Designing a minibinder for a Campylobacter AAC(3) family N-acetyltransferase

The chemical problem at this site is to satisfy a strand's backbone hydrogen bonds while also covering aliphatic and aromatic side chains that lie among charged ones. The target is an AAC(3) family N-acetyltransferase from Campylobacter, and the binder has 89 residues. All structures and effects here come from computation, not experiment.

Target sequence: MLFESNHQKYSKNDLVAVLKNASICSGNSICVHSELFKLGKMLKTKDEFLNDIISALCSSVGADIHKPKSSLGTVIVPTFTYDFCKSGVYDKKNSRSEVGILGEYFRKLPNVYRSDDPIFNFAIFWQGCW

Starting binder: SSDLARRLGLVVYRLSPEEIEALFRALERFRDELLRNGESPDDIVRRIRRFIREVLLRIGASDPRYAGAVVGRLGDDEDDDGFVISVDR

The two are predicted to dock like this:
Amino acid sequence: MLFESNHQKYSKNDLVAVLKNASICSGNSICVHSELFKLGKMLKTKDEFLNDIISALCSSVGADIHKPKSSLGTVIVPTFTYDFCKSGVYDKKNSRSEVGILGEYFRKLPNVYRSDDPIFNFAIFWQGCW
Amino acid sequence: SSDLARRLGLVVYRLSPEEIEALFRALERFRDELLRNGESPDDIVRRIRRFIREVLLRIGASDPRYAGAVVGRLGDDEDDDGFVISVDR
């Protein structure tokens, strides 16, 4: 089980079904934002929860971050760094996302690229761009 | 509709390759204008939050009219503290 809200428990498979019902399918490209702090009760560790979210998003578009050459879809998550406006510093590896924990977690995963824009950067898993 | 995605606070936009490029170009132009202005850091952050709300709420919906309109609207004030993208179909 992934989380509980309004006395209802939700699984990763429930999320996959919702994405399918929204017509998200293999080969699609998706951009994803999240404010996970507005969730109900998390029923697993933060890392397990974030992995399940990413797994559901990736599988819905036919992407597997561990098999980039066979992946069909693209997943894009903002990792914006507003601090650049004050510090003048953007480092793809070390600069933290200011727009949510999903992107901060996603950018650290294998085969996930972080774009070059010093303010409006994204964590990206590209289909077939190898 | 995606009740579960909304309860998660999860917003998912399906974008074509052309829409992804348009999004990145719009953000790149906005970045360039922010960096040319001599505004305070707090004013810059406020303008970024407004711009992101307008662009991401509209470009992700695959509406070319909205994308063009938002690119030309630098300088508008905004009260919203959050960034949310909805997938409405």
């Amino acid at each position: 089980m992934l989380f509980e809200s309004n006395h209802q428990k939700y699984s990763k498979n429930d999320l996959v079904a919702v994405l399918k019902n929204a017509s998200i399918c293999s080969g699609n490209s998706i951009c994803v934002h999240s404010e996970l702090f507005k969730l109900g009760k998390m029923l697993k560790t933060k890392d397990e929860f974030l992995n399940d979210i990413i797994s559901a998003l990736c599988s819905s578009v036919g992407a597997d971050i561990h098999k980039p050459k066979s992946s069909l879809g693209t997943v894009i998550v903002p990792t914006f760094t507003y601090d650049f406006c004050k510090s003048g510093v953007y480092d793809k590896k070390n600069s933290r996302s200011e727009v949510g924990i999903l992107g901060e977690y996603f950018r650290k995963l294998p085969n996930v690229y972080r774009s070059d824009d010093p303010i409006f950067n994204f964590a990206i898993f590209w289909q077939g761009c190898w | 509709s995606s009740d579960l995605a909304r309860r998660l606070g999860l917003v998912v936009y399906r974008l074509s390759p052309e829409e992804i490029e348009a999004l990145f170009r719009a953000l790149e132009r906005f970045r360039d204008e922010l960096l040319r202005n001599g505004e305070s850091p707090d004013d810059i952050v406020r303008r970024i939050r407004r711009f992101i709300r307008e662009v991401l709420l509209r470009i992700g919906a695959s509406d070319p009219r909205y994308a063009g309109a938002v690119v030309g609207r630098l300088g508008d004030d905004e009260d919203d503290d959050g960034f949310v993208i909805s997938v409405d179909r």

The binder's first strand, residues 9 to 15, pairs with the target backbone from Ser29 to Glu35. Its first helix lies against target Phe3 and Val18, and its second and third helices gather around target Phe120. Each mutant is made from the best design so far, which I call the parent.

1. F24L/E28N computes as strongly negative for binding against the parent. In the binder's second helix, Phe24 rests on target Phe122 and Ile124, while Glu28 only grazes target Asp117. The mutant cannot be placed reliably. Losing the aromatic ring may be the cause, but the two mutations are not separated.

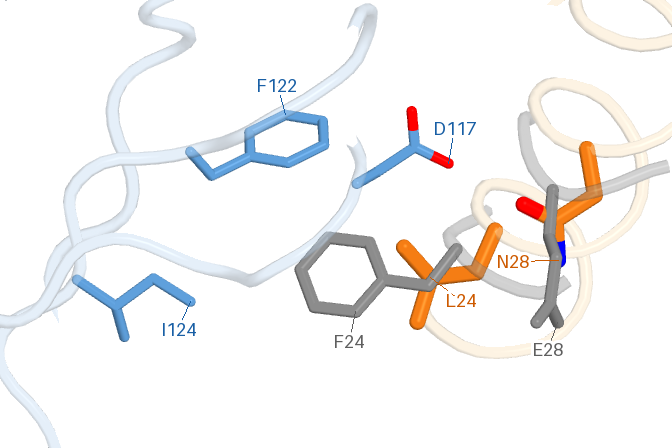
F24L/E28N beside target Asp117, Phe122 and Ile124, with old side chains gray, new ones orange and target residues blue. Only one of the repeated predictions is pictured each time, with dashes for its possible hydrogen bonds; a bond that most other predictions lack is treated as absent in the text.

2. Carrying L10Q/D42A, the binder is impaired in predicted binding. Its strand residue Leu10 sits against target Leu15 and Val32, whereas its Asp42 has no lasting contact. No dependable complex emerges, plausibly because a polar amide suits those greasy neighbors poorly.

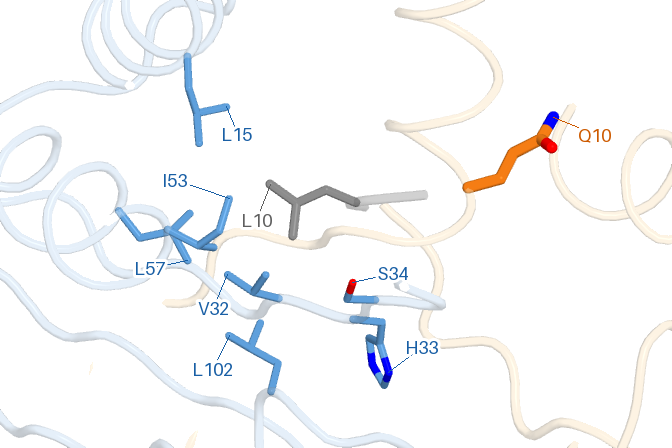
L10Q laid onto the parent's pose, near target Leu15 and Val32.

3. Relative to the parent, L8E/L15Y seems to disfavor the modelled complex. Binder loop residue Leu8 contacts target Phe3, Leu15, Leu39 and Phe49, but glutamate merely brushes target Lys38 and Leu39. Binder Tyr15 keeps the leucine's contacts with target Ser29 and Cys31. Lost packing may contribute, as may repulsion now that binder Glu28 approaches target Asp117.

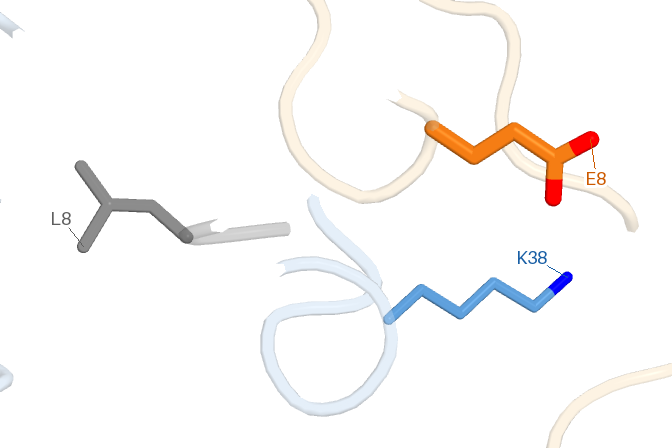
L8E near target Lys38, with the parent laid onto the new pose.

4. So here's the deal with L15H/L35K: it is predicted to bind far worse. Binder Leu15 ends the paired strand against target Cys31, and binder Leu35 covers target Phe84 and Ile119. Both hydrophobic contacts receive more polar side chains, which could explain why the mutant finds no convincing placement.

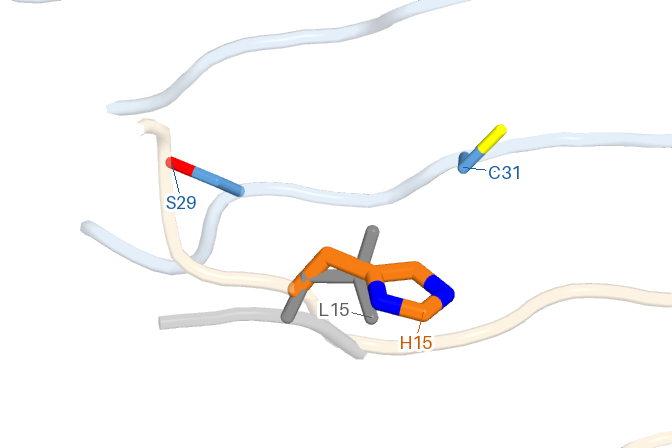
L15H beside target Ser29 and Cys31.

5. Computed against the parent, V12I/R31Y is strongly negative for binding. Binder Val12 fits among target Leu19, Ile24, Ile30 and Val32. Binder Arg31, in the second helix, forms a salt bridge with target Asp117 and lies along target residues 118 to 120. With no trustworthy mutant structure, crowding and the lost charge pair are both candidates.

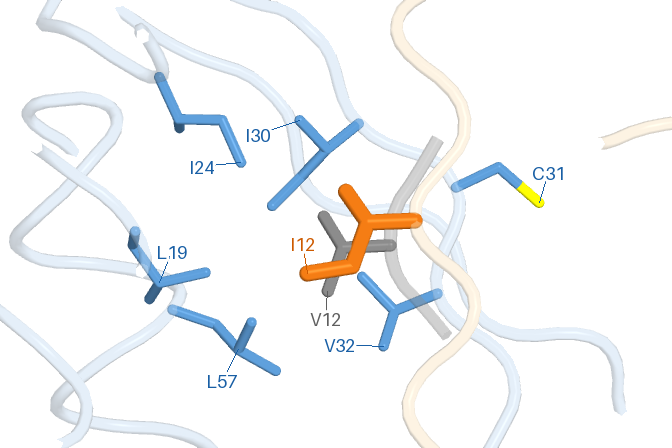
V12I among target Leu19, Ile24, Ile30 and Val32.

6. With S2V/L8M, the binder is essentially unchanged in predicted binding. Its Met8 retains target Phe3, Leu15 and Phe49 and trades Leu39 for Ile53, as a flexible hydrophobic replacement might. Binder position 2 loses a marginal touch on target Val18, and binder Phe83 picks up target His33. The parent stays.

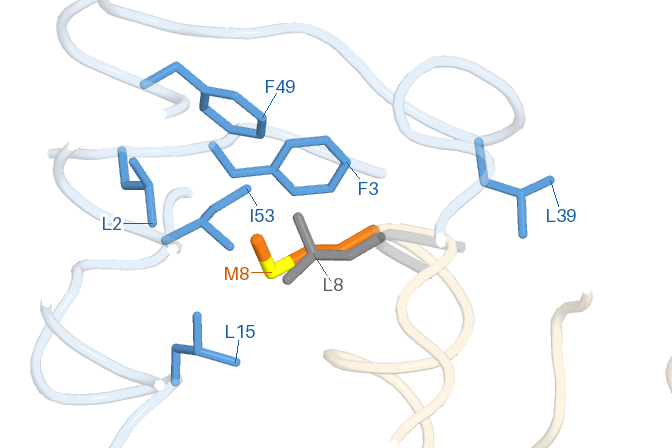
L8M among target Phe3, Leu15, Leu39, Phe49 and Ile53.

7. F24N/I85L is predicted to disfavor complex formation. Binder Asn24 hardly reaches target Phe122 and loses target Ile124, while position 85, in the binder's second strand, has no steady contact before or after. The small polar side chain probably leaves this hydrophobic patch poorly covered.

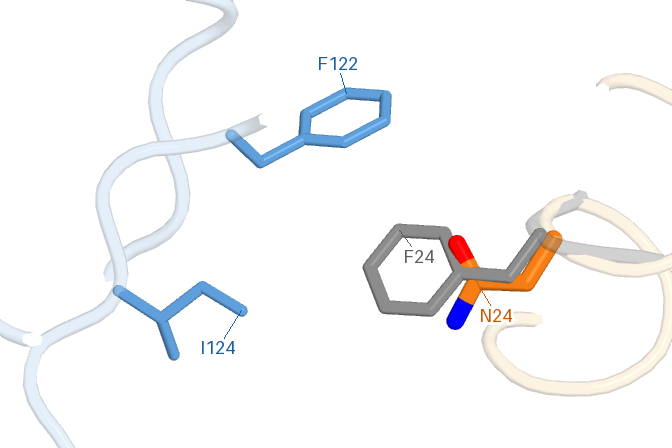
F24N beside target Phe122 and Ile124.

8. The L4A/R31Y mutant is expected to bind much worse. In the first helix, binder Leu4 touches target Phe3, Tyr10, Asp14, Leu15 and Val18, a spread alanine is unlikely to match. However, both mutants containing R31Y lack a reliable bound structure, so I suspect the missing arginine and its salt bridge.

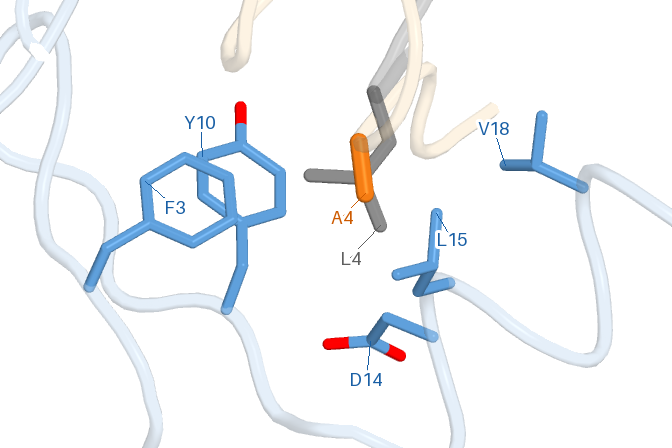
L4A near target Phe3, Tyr10, Asp14, Leu15 and Val18.

9. L4V/G9A computes as flat for binding. Binder Val4 gives up the leucine's contacts, which suggests they are dispensable. Binder Ala9 keeps the backbone hydrogen bond to target Glu35, and binder Arg31 adds packing against target Asp117. Neither mutation is kept.

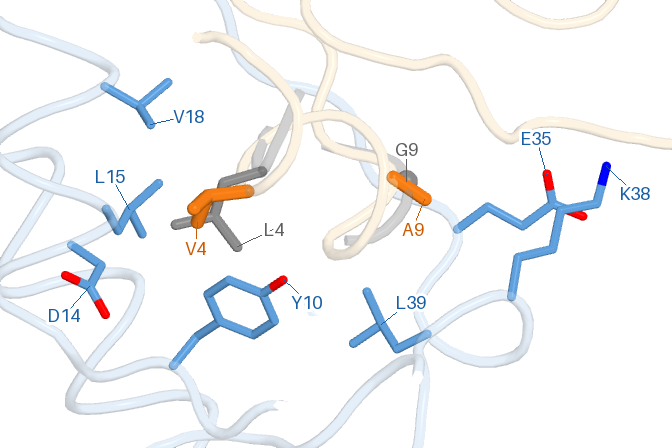
L4V/G9A with target Tyr10, Leu15, Val18 and Glu35.

10. Carrying L8R/V45R, the binder is improved in predicted binding. In its third helix, Val45 scarcely reaches target Tyr82, whereas Arg45 lies against that ring and forms a salt bridge with target Glu98. Binder Arg8 abandons the hydrophobic contacts and only skims target Glu35 and Lys38. Arg45 looks the likelier contributor, although it is not tested alone and the pose shifts. This becomes the parent.

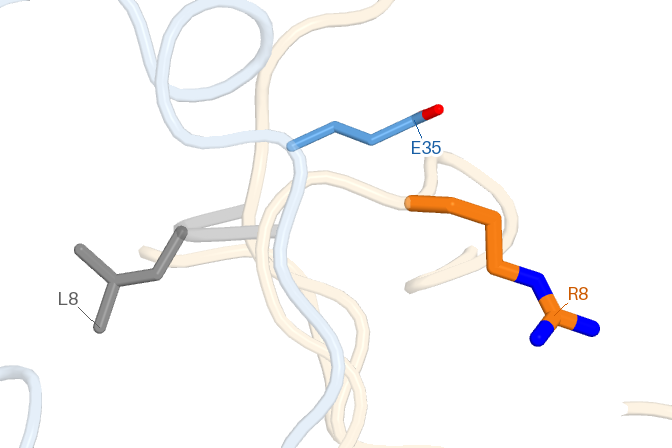
L8R near target Glu35, with the previous parent laid onto the new pose.

11. Relative to the new parent, Y13F/L27I seems to strongly disfavor the modelled complex. Binder Phe13 keeps its backbone bond to target Cys31 and adds contact with target His33, and binder Ile27 still meets target Phe120 and Phe122. Binder Leu34 does lose target Phe120, but the contacts hardly explain so large a drop.

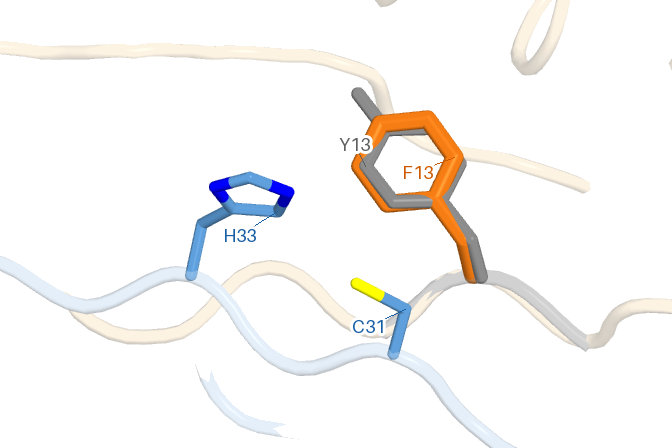
Y13F beside target Cys31 and His33.

12. Here's the deal with F24H/P41R: predicted binding is far worse. Histidine puts a more polar ring against target Phe122 and Ile124, while arginine replaces a third-helix proline that just grazes target Lys86. Either could be responsible, and there is no credible pose to inspect.

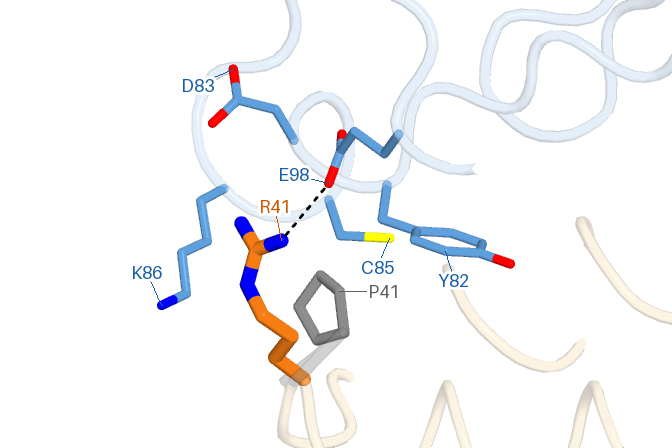
P41R near target Tyr82, Asp83, Cys85 and Lys86.

13. Computed against the parent, D76T/F83L is positive for binding. Neither binder position, 76 in a loop or 83 in the second strand, holds a steady target contact before or after, so the contacts do not explain the gain. Both mutations are carried forward.

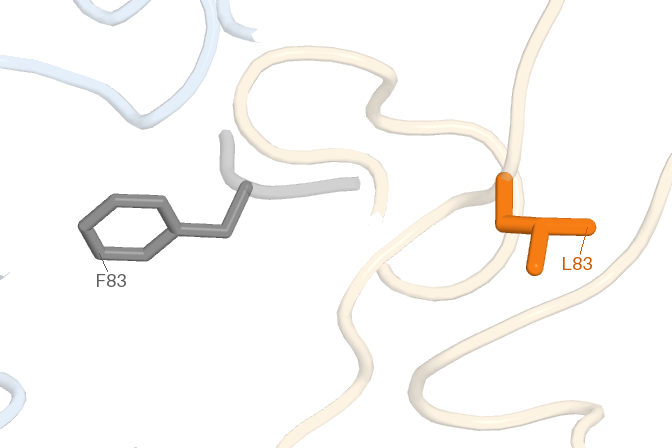
F83L with the previous parent laid onto the new pose and no target residue close enough to draw.

14. With L10H/V70R, the binder is severely impaired in predicted binding. Its loop residue Val70 has no regular partner on the target, whereas its Leu10 meets target Leu15 and Val32. As with glutamine at position 10, no reliable complex forms in the model, which points to a need for a nonpolar side chain there.

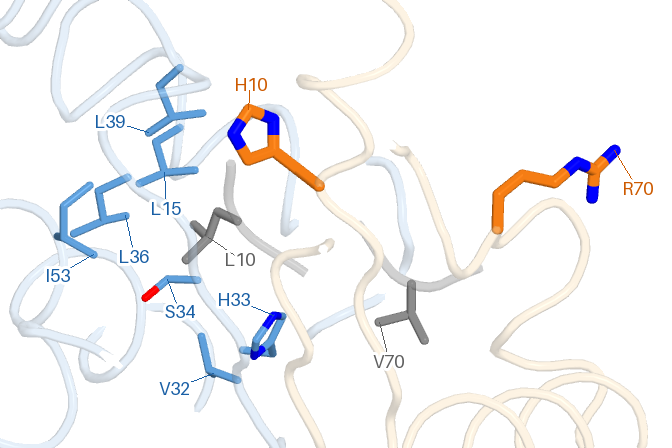
L10H/V70R laid onto the parent's pose, with target Leu15, Val32 and Leu36.

15. L35A/E39K is predicted to strongly disfavor complex formation. Alanine removes most of the side chain covering target Phe84 and Ile119, and lysine reverses a binder loop charge near target Cys85. The mutant's placement is uncertain, but the result agrees with the L35K mutant in suggesting that this leucine matters.

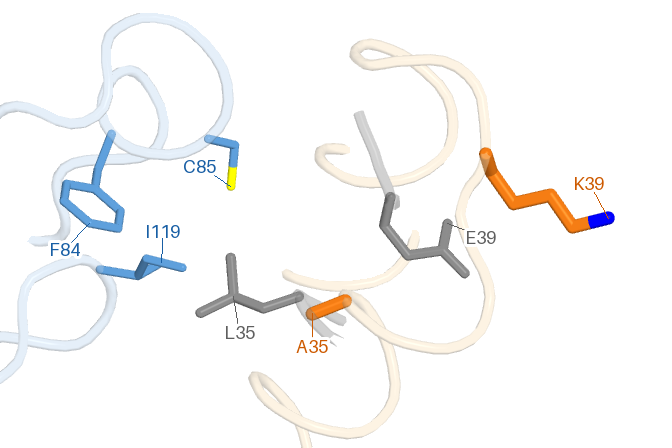
L35A/E39K beside target Phe84, Cys85 and Ile119.

16. The F24M/I52P mutant is expected to bind about the same. Binder Met24 holds target Phe122 but not Ile124, and binder Pro52 loses target Phe80. The pose shifts, with binder Pro41 gaining target Asp83 and binder Arg31 losing its packing on target Asp117. Methionine may be a passable substitute for the ring, though tolerance of proline in a helix is surprising. The parent is retained.

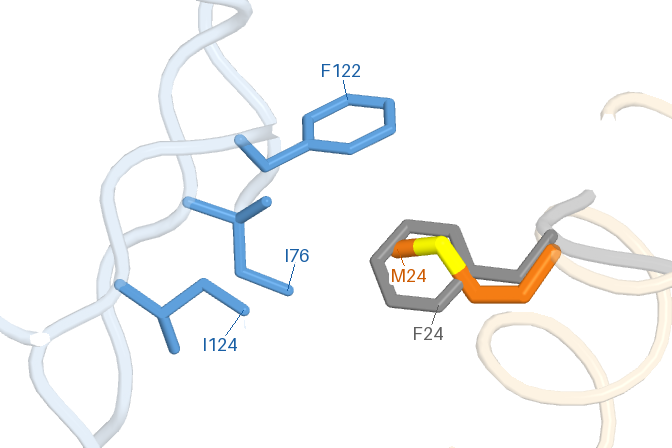
F24M near target Ile76, Phe122 and Ile124.

17. G9V/V12A computes as negative for binding. Binder Val9 keeps its backbone bond and adds target Lys38 and Leu39, but binder Ala12 only skims the pocket where valine meets target Leu19, Ile30 and Val32. The pose shifts, and binder Arg14 loses target Ile24. An underfilled pocket probably outweighs the added contacts.

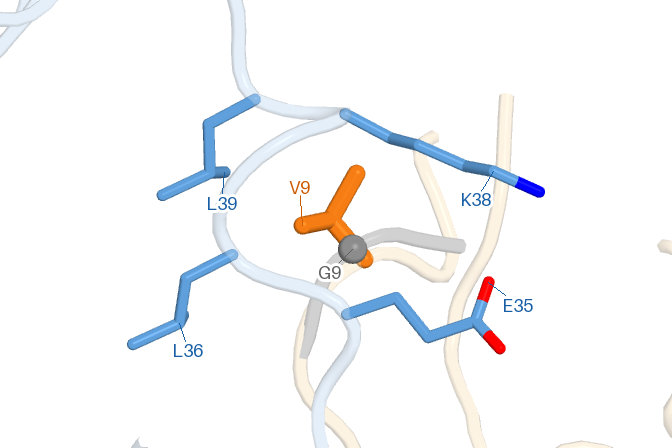
G9V beside target Glu35, Leu36, Lys38 and Leu39.

18. Carrying R14F/D81R, the binder is greatly impaired in modelled binding. Its Phe14 still touches target Ile24, but cannot donate arginine's hydrogen bond to the target Ser23 backbone and loses target Asn28. Binder Arg81 reaches target Glu35 from a loop, while binder Arg7 loses a hydrogen bond to target Ser5. The missing polar contacts are a reasonable explanation.

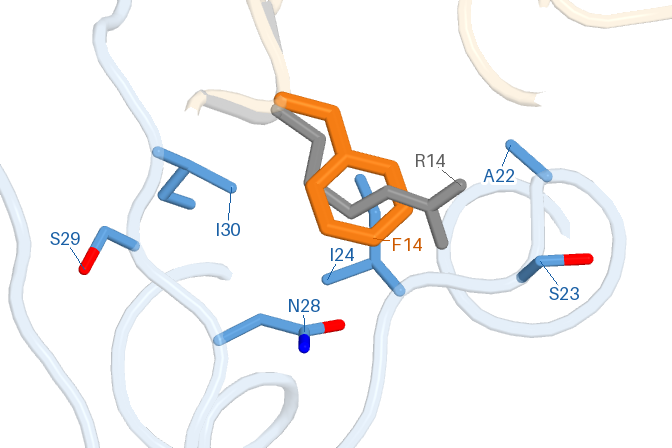
R14F beside target Ser23, Ile24 and Asn28.

19. Relative to the parent, E19Q/I52L seems to favor the computed complex. Binder position 19, in the second helix, has no steady contact either way, and binder Leu52 touches target Phe80 less than isoleucine does. The benefit may be indirect: binder Arg49 gains a salt bridge with target Glu35, and target Ile24 now meets binder Val12 instead of Arg14. Both mutations are kept.

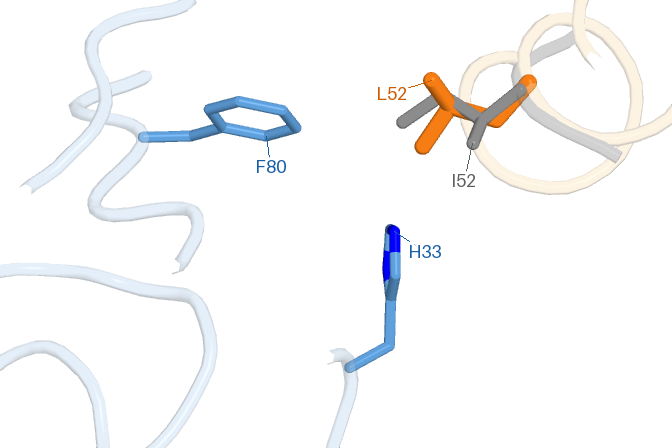
I52L near target His33 and Phe80.

The best design overall carries L8R/E19Q/V45R/I52L/D76T/F83L. It is predicted to bind far better than the starting design, with a confidently modelled interface.

Final binder: SSDLARRRGLVVYRLSPEQIEALFRALERFRDELLRNGESPDDIRRRIRRFLREVLLRIGASDPRYAGAVVGRLGTDEDDDGLVISVDR

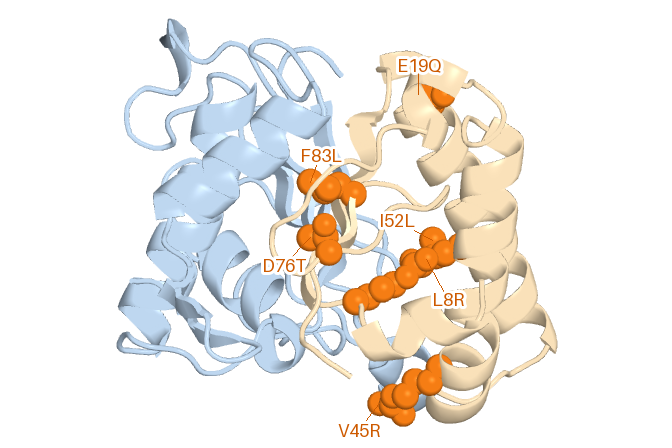
The final complex, with the target pale blue, the binder pale orange and side chains that differ from the start as orange spheres.

So what does this target want? The predictions favor a strand paired through binder positions 9, 11, 13 and 15, with nonpolar Leu10 and Val12 against the surface around target Val32, and binder Arg14 bonding to the target Ser23 backbone. On the binder's second helix, they favor sizable hydrophobic side chains at 24, 27, 30, 34 and 35 to cover target Phe84, Ile119, Phe120 and Phe122, with phenylalanine or possibly methionine at 24. They also favor binder arginines at 31, 45 and 49, opposite target Asp117, Glu98 and Glu35 respectively. Hydrophobic packing from binder positions 4, 8 and 52 appears optional.

Because the mutations come in pairs, each single-position rule is an inference. With that caveat, the predictions argue against polar replacements at binder positions 10 and 24, shrinking Val12, shrinking or charging Leu35, and swapping Arg14 or Arg31 for an aromatic residue.